Designing a nanobody against a Bowmanella carrier domain

A methionine on one of the target's helices lay against the first two binding loops of the starting nanobody, with an aspartate and a serine just before it in the chain. The target was a carrier domain-containing protein from Bowmanella. All structures and binding outcomes here came from computation, not experiment.

Target sequence: MDIQTKLTELLSNVLSRPATDFNADTRLLGEMPDFDSMALMLLLTEVSQSFSLEVQDAGFDSETFYSVATLTDFIKKAKANA

Starting nanobody: QVQLVESGGGLVQPGGSLRLSCAASRSFDGAYSMGWYRQAPGKERESVASHNYDGKTRYADSVKGRFTISRDNAKNTVYLQMNSLKPEDTAVYYCTTFNIETFLLSWGQGTQVTVSS

Predicted complex (target, then binder):
């Protein structure tokens, strides 16, 4: 399954929004009011499990969560370095 | 850094209750969110209950009405009160915290809860 497609499914579950709300350009942190601290905590856990990543080792910051595209790129880079 | 120590797990009969505690090594000042996750053998870790720093809570559908998350800021401790326990609640329960200002995610080592007759 495509990384962006899987990420969109995770976002849909965590935020309780339809997957069609999310495309590559969709802004996340600072734009969606429901993309808050608790949503980030939940999402990071789901990403770690779904992509078999050590997210605390991969390094992330506010720019990581700017958009679906930036988060997809983070996951791609983290997988390549695993 | 925040160190988390869980306690309160054990063996309990169906219908029983347990209260889990998660003591933090530092104050929860600032933008900390807190949560309880669980992992049963052969399954992925799942969110059970979460508490945002503004007081908002979220529960898994399977535990709503039975589990309650709370926090005691004077003791730097978060609790999970688990009532009406079922065998499917058997899992290792993990405490977690996340600070959105520092992007620091922390996990405890887990505490075993076993619900069996």
């Amino acid at each position: 399954m495509d990384i962006q497609t899987k990420l969109t499914e995770l976002l849909s579950n965590v935020l309780s929004r339809p997957a069609t709300d999310f495309n590559a350009d969709t802004r996340l942190l600072g734009e969606m009011p429901d993309f808050d601290s608790m949503a980030l905590m939940l999402l990071l856990t789901e990403v770690s499990q779904s992509f078999s990543l050590e997210v605390q080792d991969a390094g992330f910051d506010s720019e990581t969560f700017y958009s679906v595209a930036t988060l997809t790129d983070f996951i791609k880079k983290a997988k390549a370095n695993a | 850094q925040v160190q988390l120590v869980e306690s309160g797990g054990g063996l309990v009969q169906p219908g029983g209750s347990l209260r889990l505690s998660c003591a933090a090594s530092r104050s929860f000042d600032g933008a900390y969110s807190m949560g309880w996750y669980r992992q049963a053998p052969g399954k992925e870790r799942e969110s059970v209950a979460s508490h945002n720093y503004d007081g908002k809570t979220r529960y898994a559908d399977s535990v709503k009405g039975r589990f309650t998350i709370s926090r005691d800021n004077a003791k730097n401790t978060v609790y999970l009160q688990m009532n009406s326990l079922k065998p499917e609640d058997t899992a290792v329960y993990y405490c977690t915290t996340f600070n959105i200002e520092t992007f620091l995610l922390s996990w405890g080592q887990g505490t075993q809860v076993t619900v069996s007759s």

Numbering runs sequentially along each chain, without an antibody scheme. That methionine, the target's M38, touched the binder's CDR1 and CDR2, while CDR3 covered a hydrophobic stretch including the target's L40, M41, L44 and F60. Each trial altered the binder and was compared with the incumbent, the best design so far.

Trial 1 changed S to Q at position 33 in CDR1 and L to D at position 105 in CDR3, and was predicted to destabilize the complex severely. No reliable pose emerged. The binder's S33 had fitted against the target's S37 and M38, so glutamine may have been too long, while aspartate put charge near the target's hydrophobic M41 and L44.

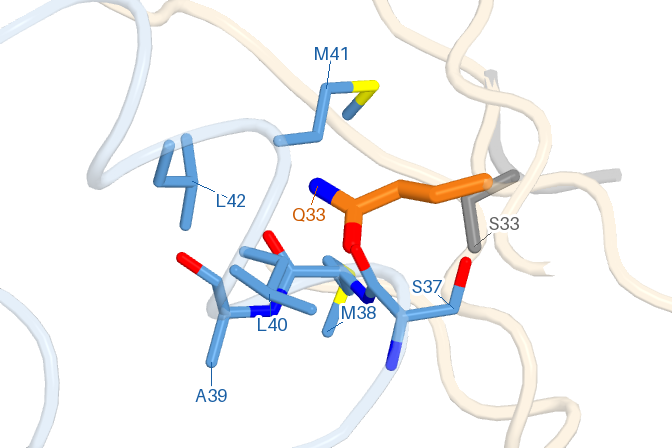
S to Q at position 33, overlaid on the earlier pose near target S37, M38 and M41, with the old side chain gray, the new orange and target residues blue. The close-ups each come from a single predicted structure, whose polar contacts are dashed; the description keeps to bonds found in a majority of the models.

Trial 2 made three substitutions, D to S at position 29, Y to S at position 53 and R to K at position 58, and scored about level with the incumbent, which stayed. Position 29 made no lasting contact either way, and position 53 let go of the target's S37. Lysine still touched the target's M38 but lacked arginine's hydrogen bonds to the backbone of N13 and V14. Those bonds were apparently dispensable here.

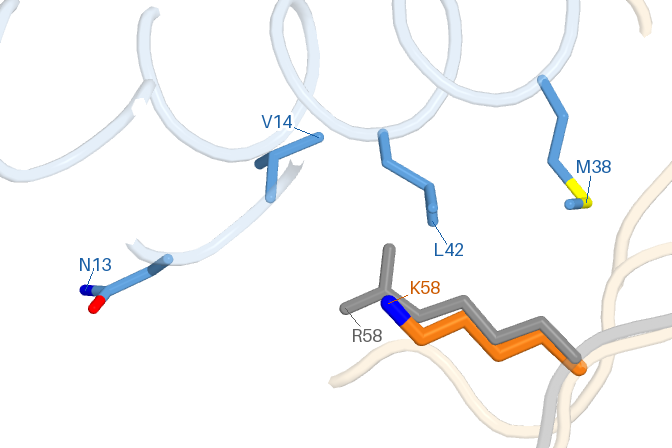
R to K at position 58, with target N13, V14, M38 and L42.

In trial 3, G to R at position 35, R to Q at position 58 and T to D at position 96 were together predicted to be very harmful. The variant could not be placed with confidence. Binder positions 35 and 96 both bordered the target's M41, where burying charges would probably be costly.

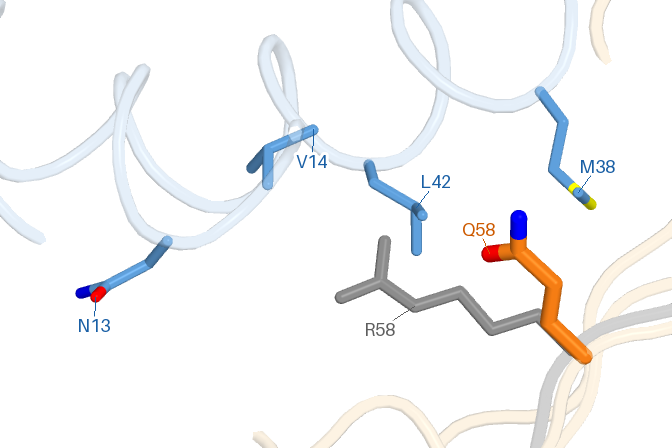
R to Q at position 58, overlaid on the earlier pose near target N13, V14, M38 and L42.

Trial 4 paired M to V at position 34 with T to L at position 96, was predicted to boost binding, and became the incumbent. Position 34 only grazed the target's M41 before and after. Position 96 stayed against that methionine, and leucine plausibly offered a better nonpolar surface than threonine, though neither substitution was tested alone.

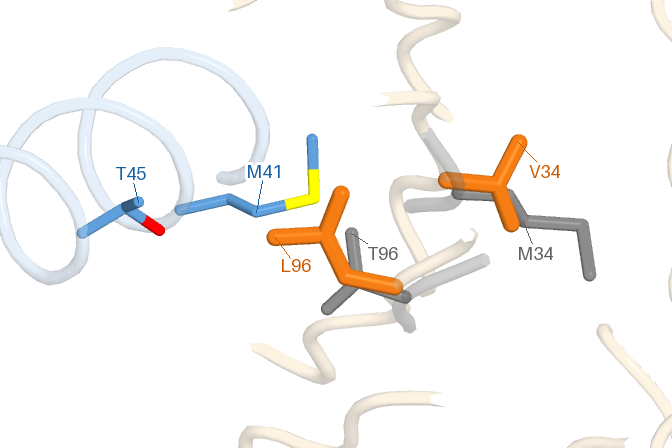
T to L at position 96 and M to V at position 34, with target M41 and T45.

Trial 5, with Y to D at position 53 and F to M at position 103, scored above the incumbent, and both substitutions were carried forward. Aspartate gave up tyrosine's contact with the target's S37. Methionine kept phenylalanine's contacts with the target's F60, D61, S62 and F65 and also reached L40. Its flexibility may have suited that surface, offsetting contacts lost by the binder's A31 and I100.

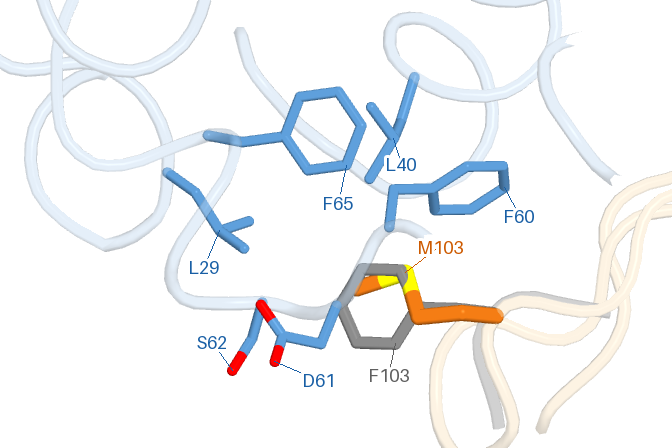
F to M at position 103, with target L40, F60, D61, S62 and F65.

Trial 6 introduced S to D at position 33 and L to T at position 96, and was predicted to diminish binding sharply. Aspartate preserved serine's hydrogen bonds but no longer packed against the target's M38, and threonine scarcely reached M41. The binder's N52 also lost its bonds to the target's D36 and M38 backbone, suggesting a wider disturbance.

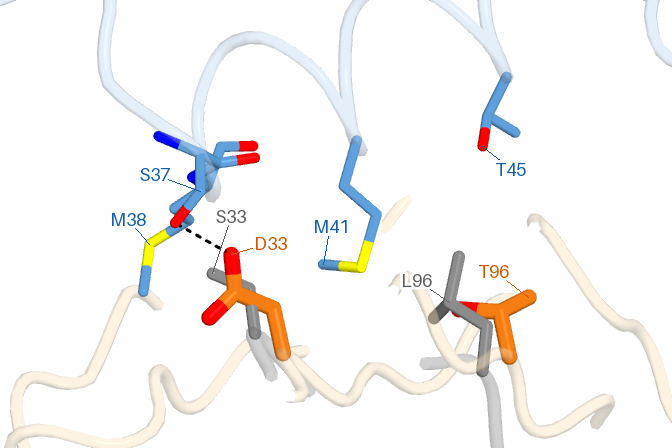
S to D at position 33 and L to T at position 96, with target S37, M38 and M41.

Trial 7 tried F to V at position 98 and I to L at position 100, scoring far below the incumbent. The binder's F98 had spanned the target's L40, M41 and L44, whereas valine reached only M41. Leucine at 100 kept the target's S37 but lost L40. New contacts elsewhere apparently could not repay this thinner hydrophobic cover.

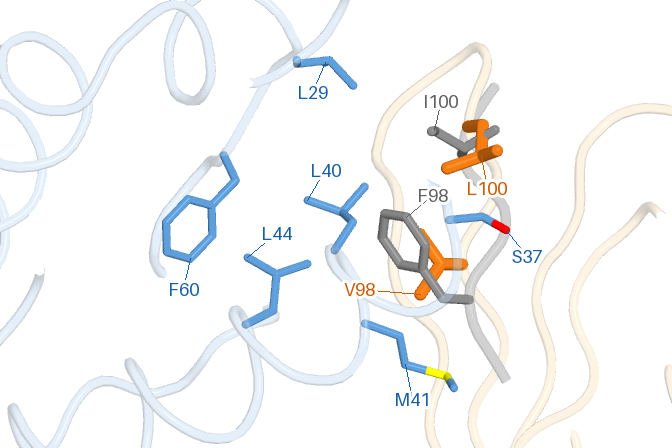
F to V at position 98 and I to L at position 100, with target S37, L40, M41 and L44.

In trial 8, V to I at position 34 and T to V at position 97 were predicted to be harmless but no real help, so neither was kept. Old and new side chains alike only brushed the target's M41, probably leaving little to gain.

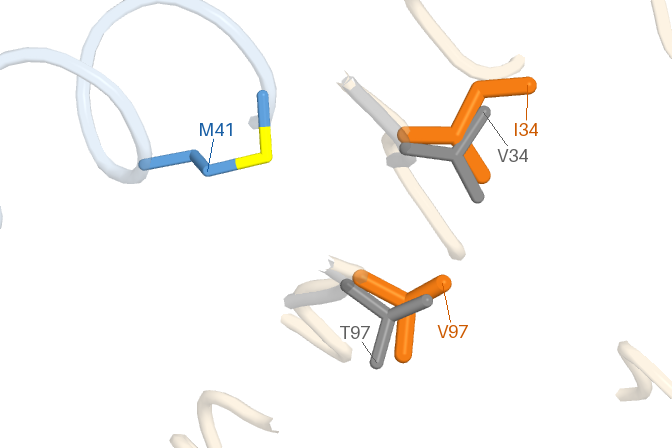
V to I at position 34 and T to V at position 97, with target M41.

Trial 9 combined S to V at position 33, D to S at position 53 and K to R at position 56, and was predicted to be strongly destabilizing. It yielded no dependable pose. Serine at 53 had been tolerated in trial 2, and arginine retained the charge with which lysine had paired with the target's D36. Suspicion therefore fell on branched valine crowding the target's S37, M38 and M41.

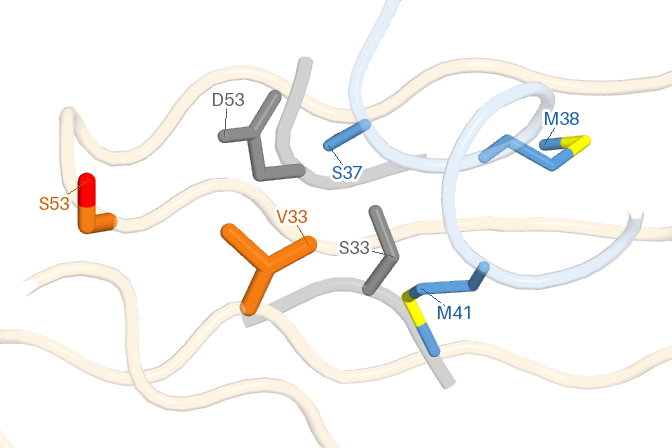
S to V at position 33 and D to S at position 53, with target S37, M38 and M41.

Trial 10 used S to K at position 33 and L to R at position 96, and scored far below the incumbent. Its binding geometry was uncertain. Both original residues had rested on the target's M41, which likely offered neither room nor a partner for long, charged side chains.

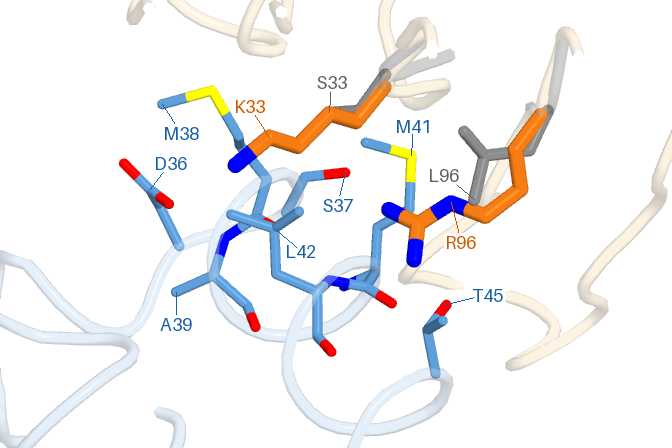
S to K at position 33 and L to R at position 96, overlaid on the earlier pose near target S37, M38 and M41.

Trial 11 changed CDR2 with S to E at position 50 and N to D at position 52, and was predicted to diminish binding. Glutamate extended serine's contact with the target's M38 to M41 and L42, but brought charge to a greasy surface. Asparagine had hydrogen-bonded to the target's D36 and M38 backbone. Aspartate lost both bonds and sat near D36, presumably repelling it.

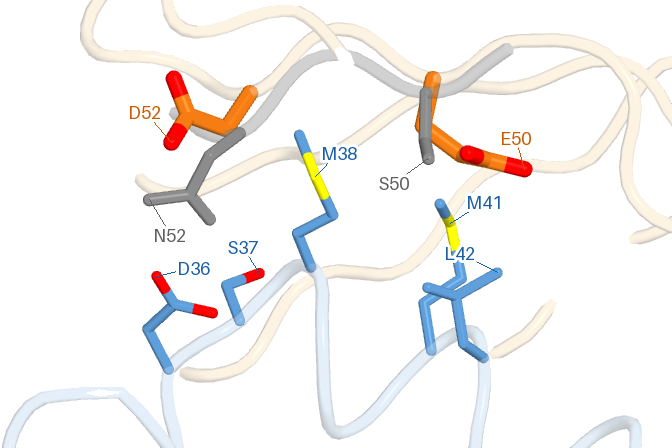
S to E at position 50 and N to D at position 52, with target D36, M38, M41 and L42.

For trial 12, F to T at position 98 and L to H at position 104 were predicted to be highly harmful. Threonine held the target's M41 but abandoned L40 and L44, just as valine had. Histidine lost only a faint touch on the target's Q56, so the missing aromatic ring seemed the likelier cause.

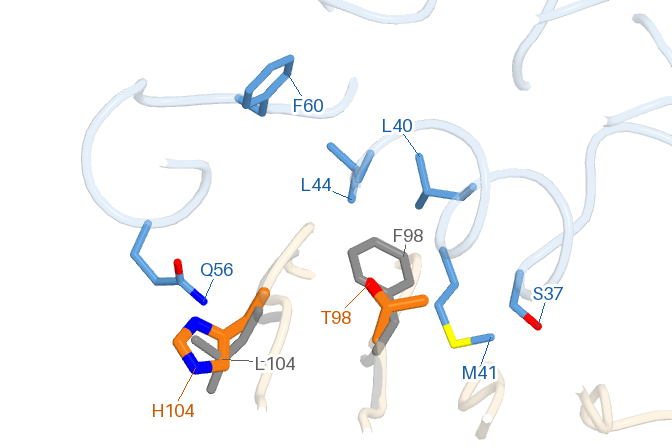
F to T at position 98 and L to H at position 104, with target L40, M41, L44 and Q56.

Trial 13 joined N to D at position 52 with L to F at position 96 and was predicted to destabilize the complex greatly. Aspartate again traded hydrogen bonds for a like charge beside the target's D36. Phenylalanine still met the target's M41, but its bulk may explain why the binder's S33, Y37 and R58 each shed packing.

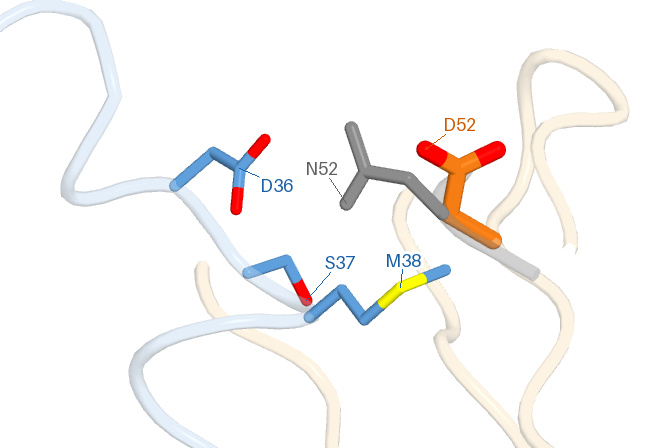
N to D at position 52, with target D36, S37 and M38.

Trial 14, carrying N to E at position 52 and L to V at position 105, scored well below the incumbent, by a large margin. No trustworthy pose was found. Glutamate would again put an acid beside the target's D36. The binder's L105 had bonded to the target's Q56 through its backbone, so valine's role was unclear.

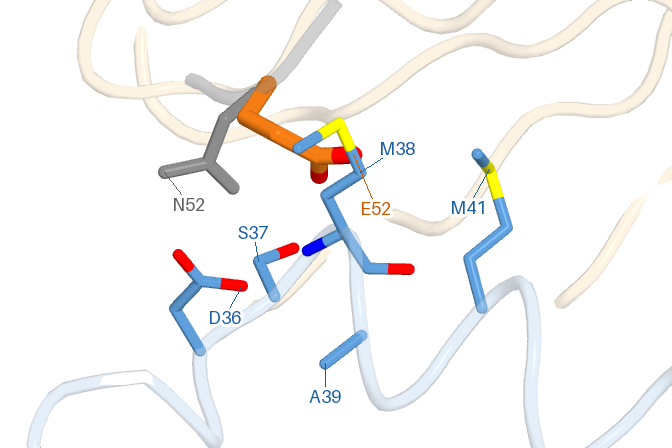
N to E at position 52, overlaid on the earlier pose near target D36, S37 and M38.

Trial 15 brought together N to H at position 52, K to R at position 56 and R to V at position 58, and was predicted to be harmful. Histidine hydrogen-bonded to the target's D36 and S37 but lost the M38 backbone, while arginine maintained the D36 salt bridge. Valine touched only the target's M38, giving up N13, V14 and L42. Lysine had lost the same contacts without penalty in trial 2, so these losses alone did not explain the result.

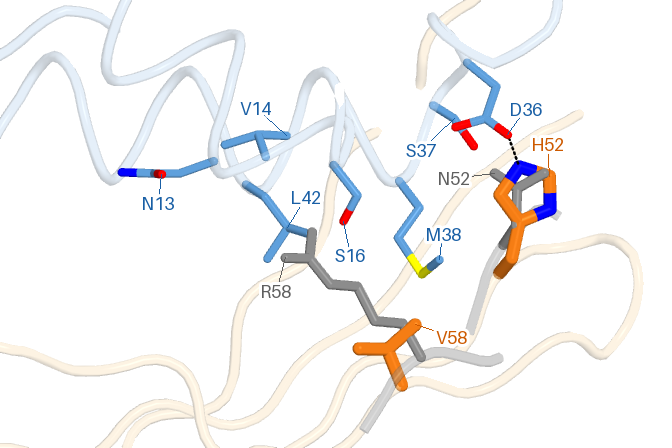
N to H at position 52 and R to V at position 58, with target N13, V14, D36, S37 and M38.

In trial 16, F to Y at position 98 and L to I at position 105 were predicted to diminish binding drastically. The model settled on no convincing pose. Tyrosine's hydroxyl may have been unwelcome among the target's L40, M41 and L44, although isoleucine's branching could also have disturbed CDR3.

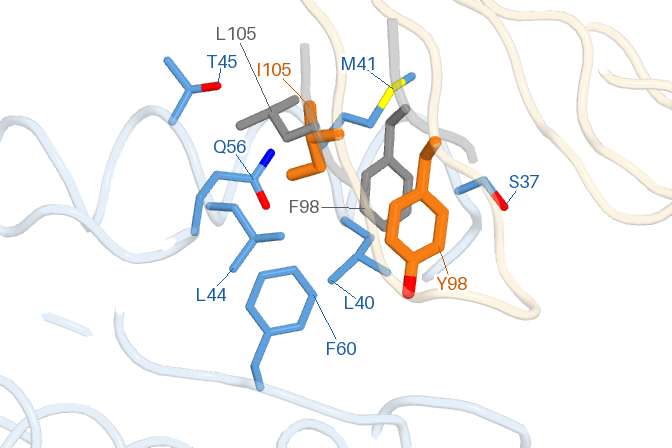
F to Y at position 98 and L to I at position 105, with target L40, M41, L44 and Q56.

Trial 17 made Y to I at position 32, S to A at position 33 and K to R at position 56, was predicted to stabilize the complex, and replaced the incumbent. Isoleucine lightly touched the target's S37, and arginine kept the D36 salt bridge. Alanine lost serine's hydrogen bonds but still nestled against the target's S37, M38 and M41. Meanwhile the binder's A31 and D53 gained bonds to S37, and its F98 reached the target's F60. Smallness at 33 seemed to matter more than a hydroxyl, though the credit was shared.

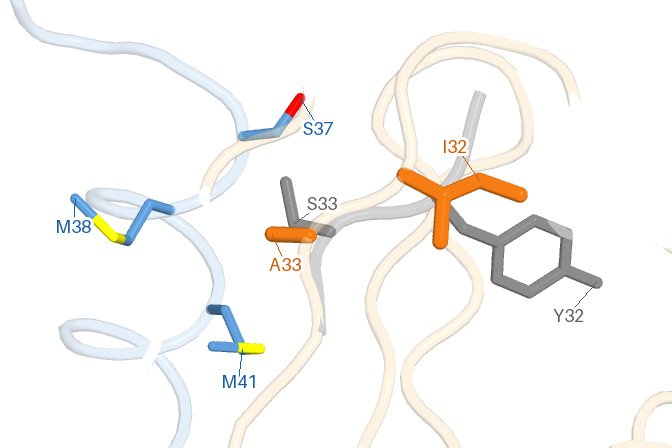
S to A at position 33 and Y to I at position 32, with target S37, M38 and M41.

Trial 18 changed S to G at position 50, L to V at position 105 and S to I at position 106, and scored below the incumbent. Glycine retained little of serine's contact with the target's M38. Valine packed against the target's L44, while position 106 remained clear of the interface. The binder's D53 and F98 lost their newly gained contacts, perhaps contributing to the decline.

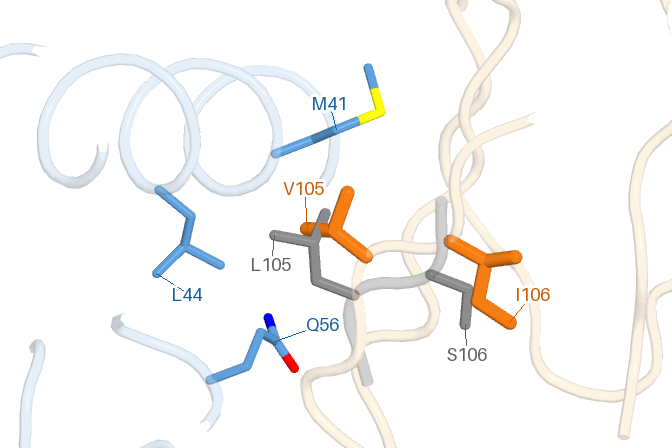
L to V at position 105 and S to I at position 106, with target M41, L44 and Q56.

The best design was that of trial 17, which also carried the substitutions of trials 4 and 5. It scored far above the starting nanobody, with a confidently predicted interface.

Final nanobody: QVQLVESGGGLVQPGGSLRLSCAASRSFDGAIAVGWYRQAPGKERESVASHNDDGRTRYADSVKGRFTISRDNAKNTVYLQMNSLKPEDTAVYYCLTFNIETMLLSWGQGTQVTVSS

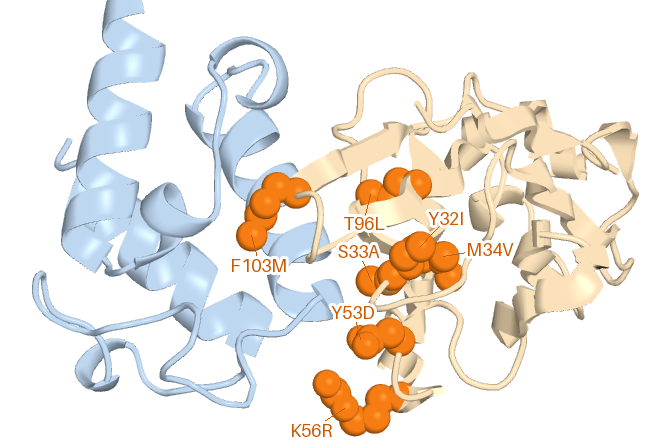
The final complex, with the target pale blue, the binder pale orange and side chains differing from the start as orange spheres.

For this target, the predictions favored nonpolar cover over L40, M41, L44 and F60, supplied by the binder's L96, F98, I100 and M103. Against the target's S37 and M38, they favored a very small residue at binder position 33. Near the target's D36, they favored asparagine at 52 and a positive charge at 56. The binder's framework Y37, R45 and W107, never varied, contacted the helix around the target's T45 and Q49.

The predictions disfavored anything larger than serine at binder position 33, acids at 52, charge or excess bulk at 96, and replacing F98 or L105. Because substitutions always came in groups, these preferences remain inferences.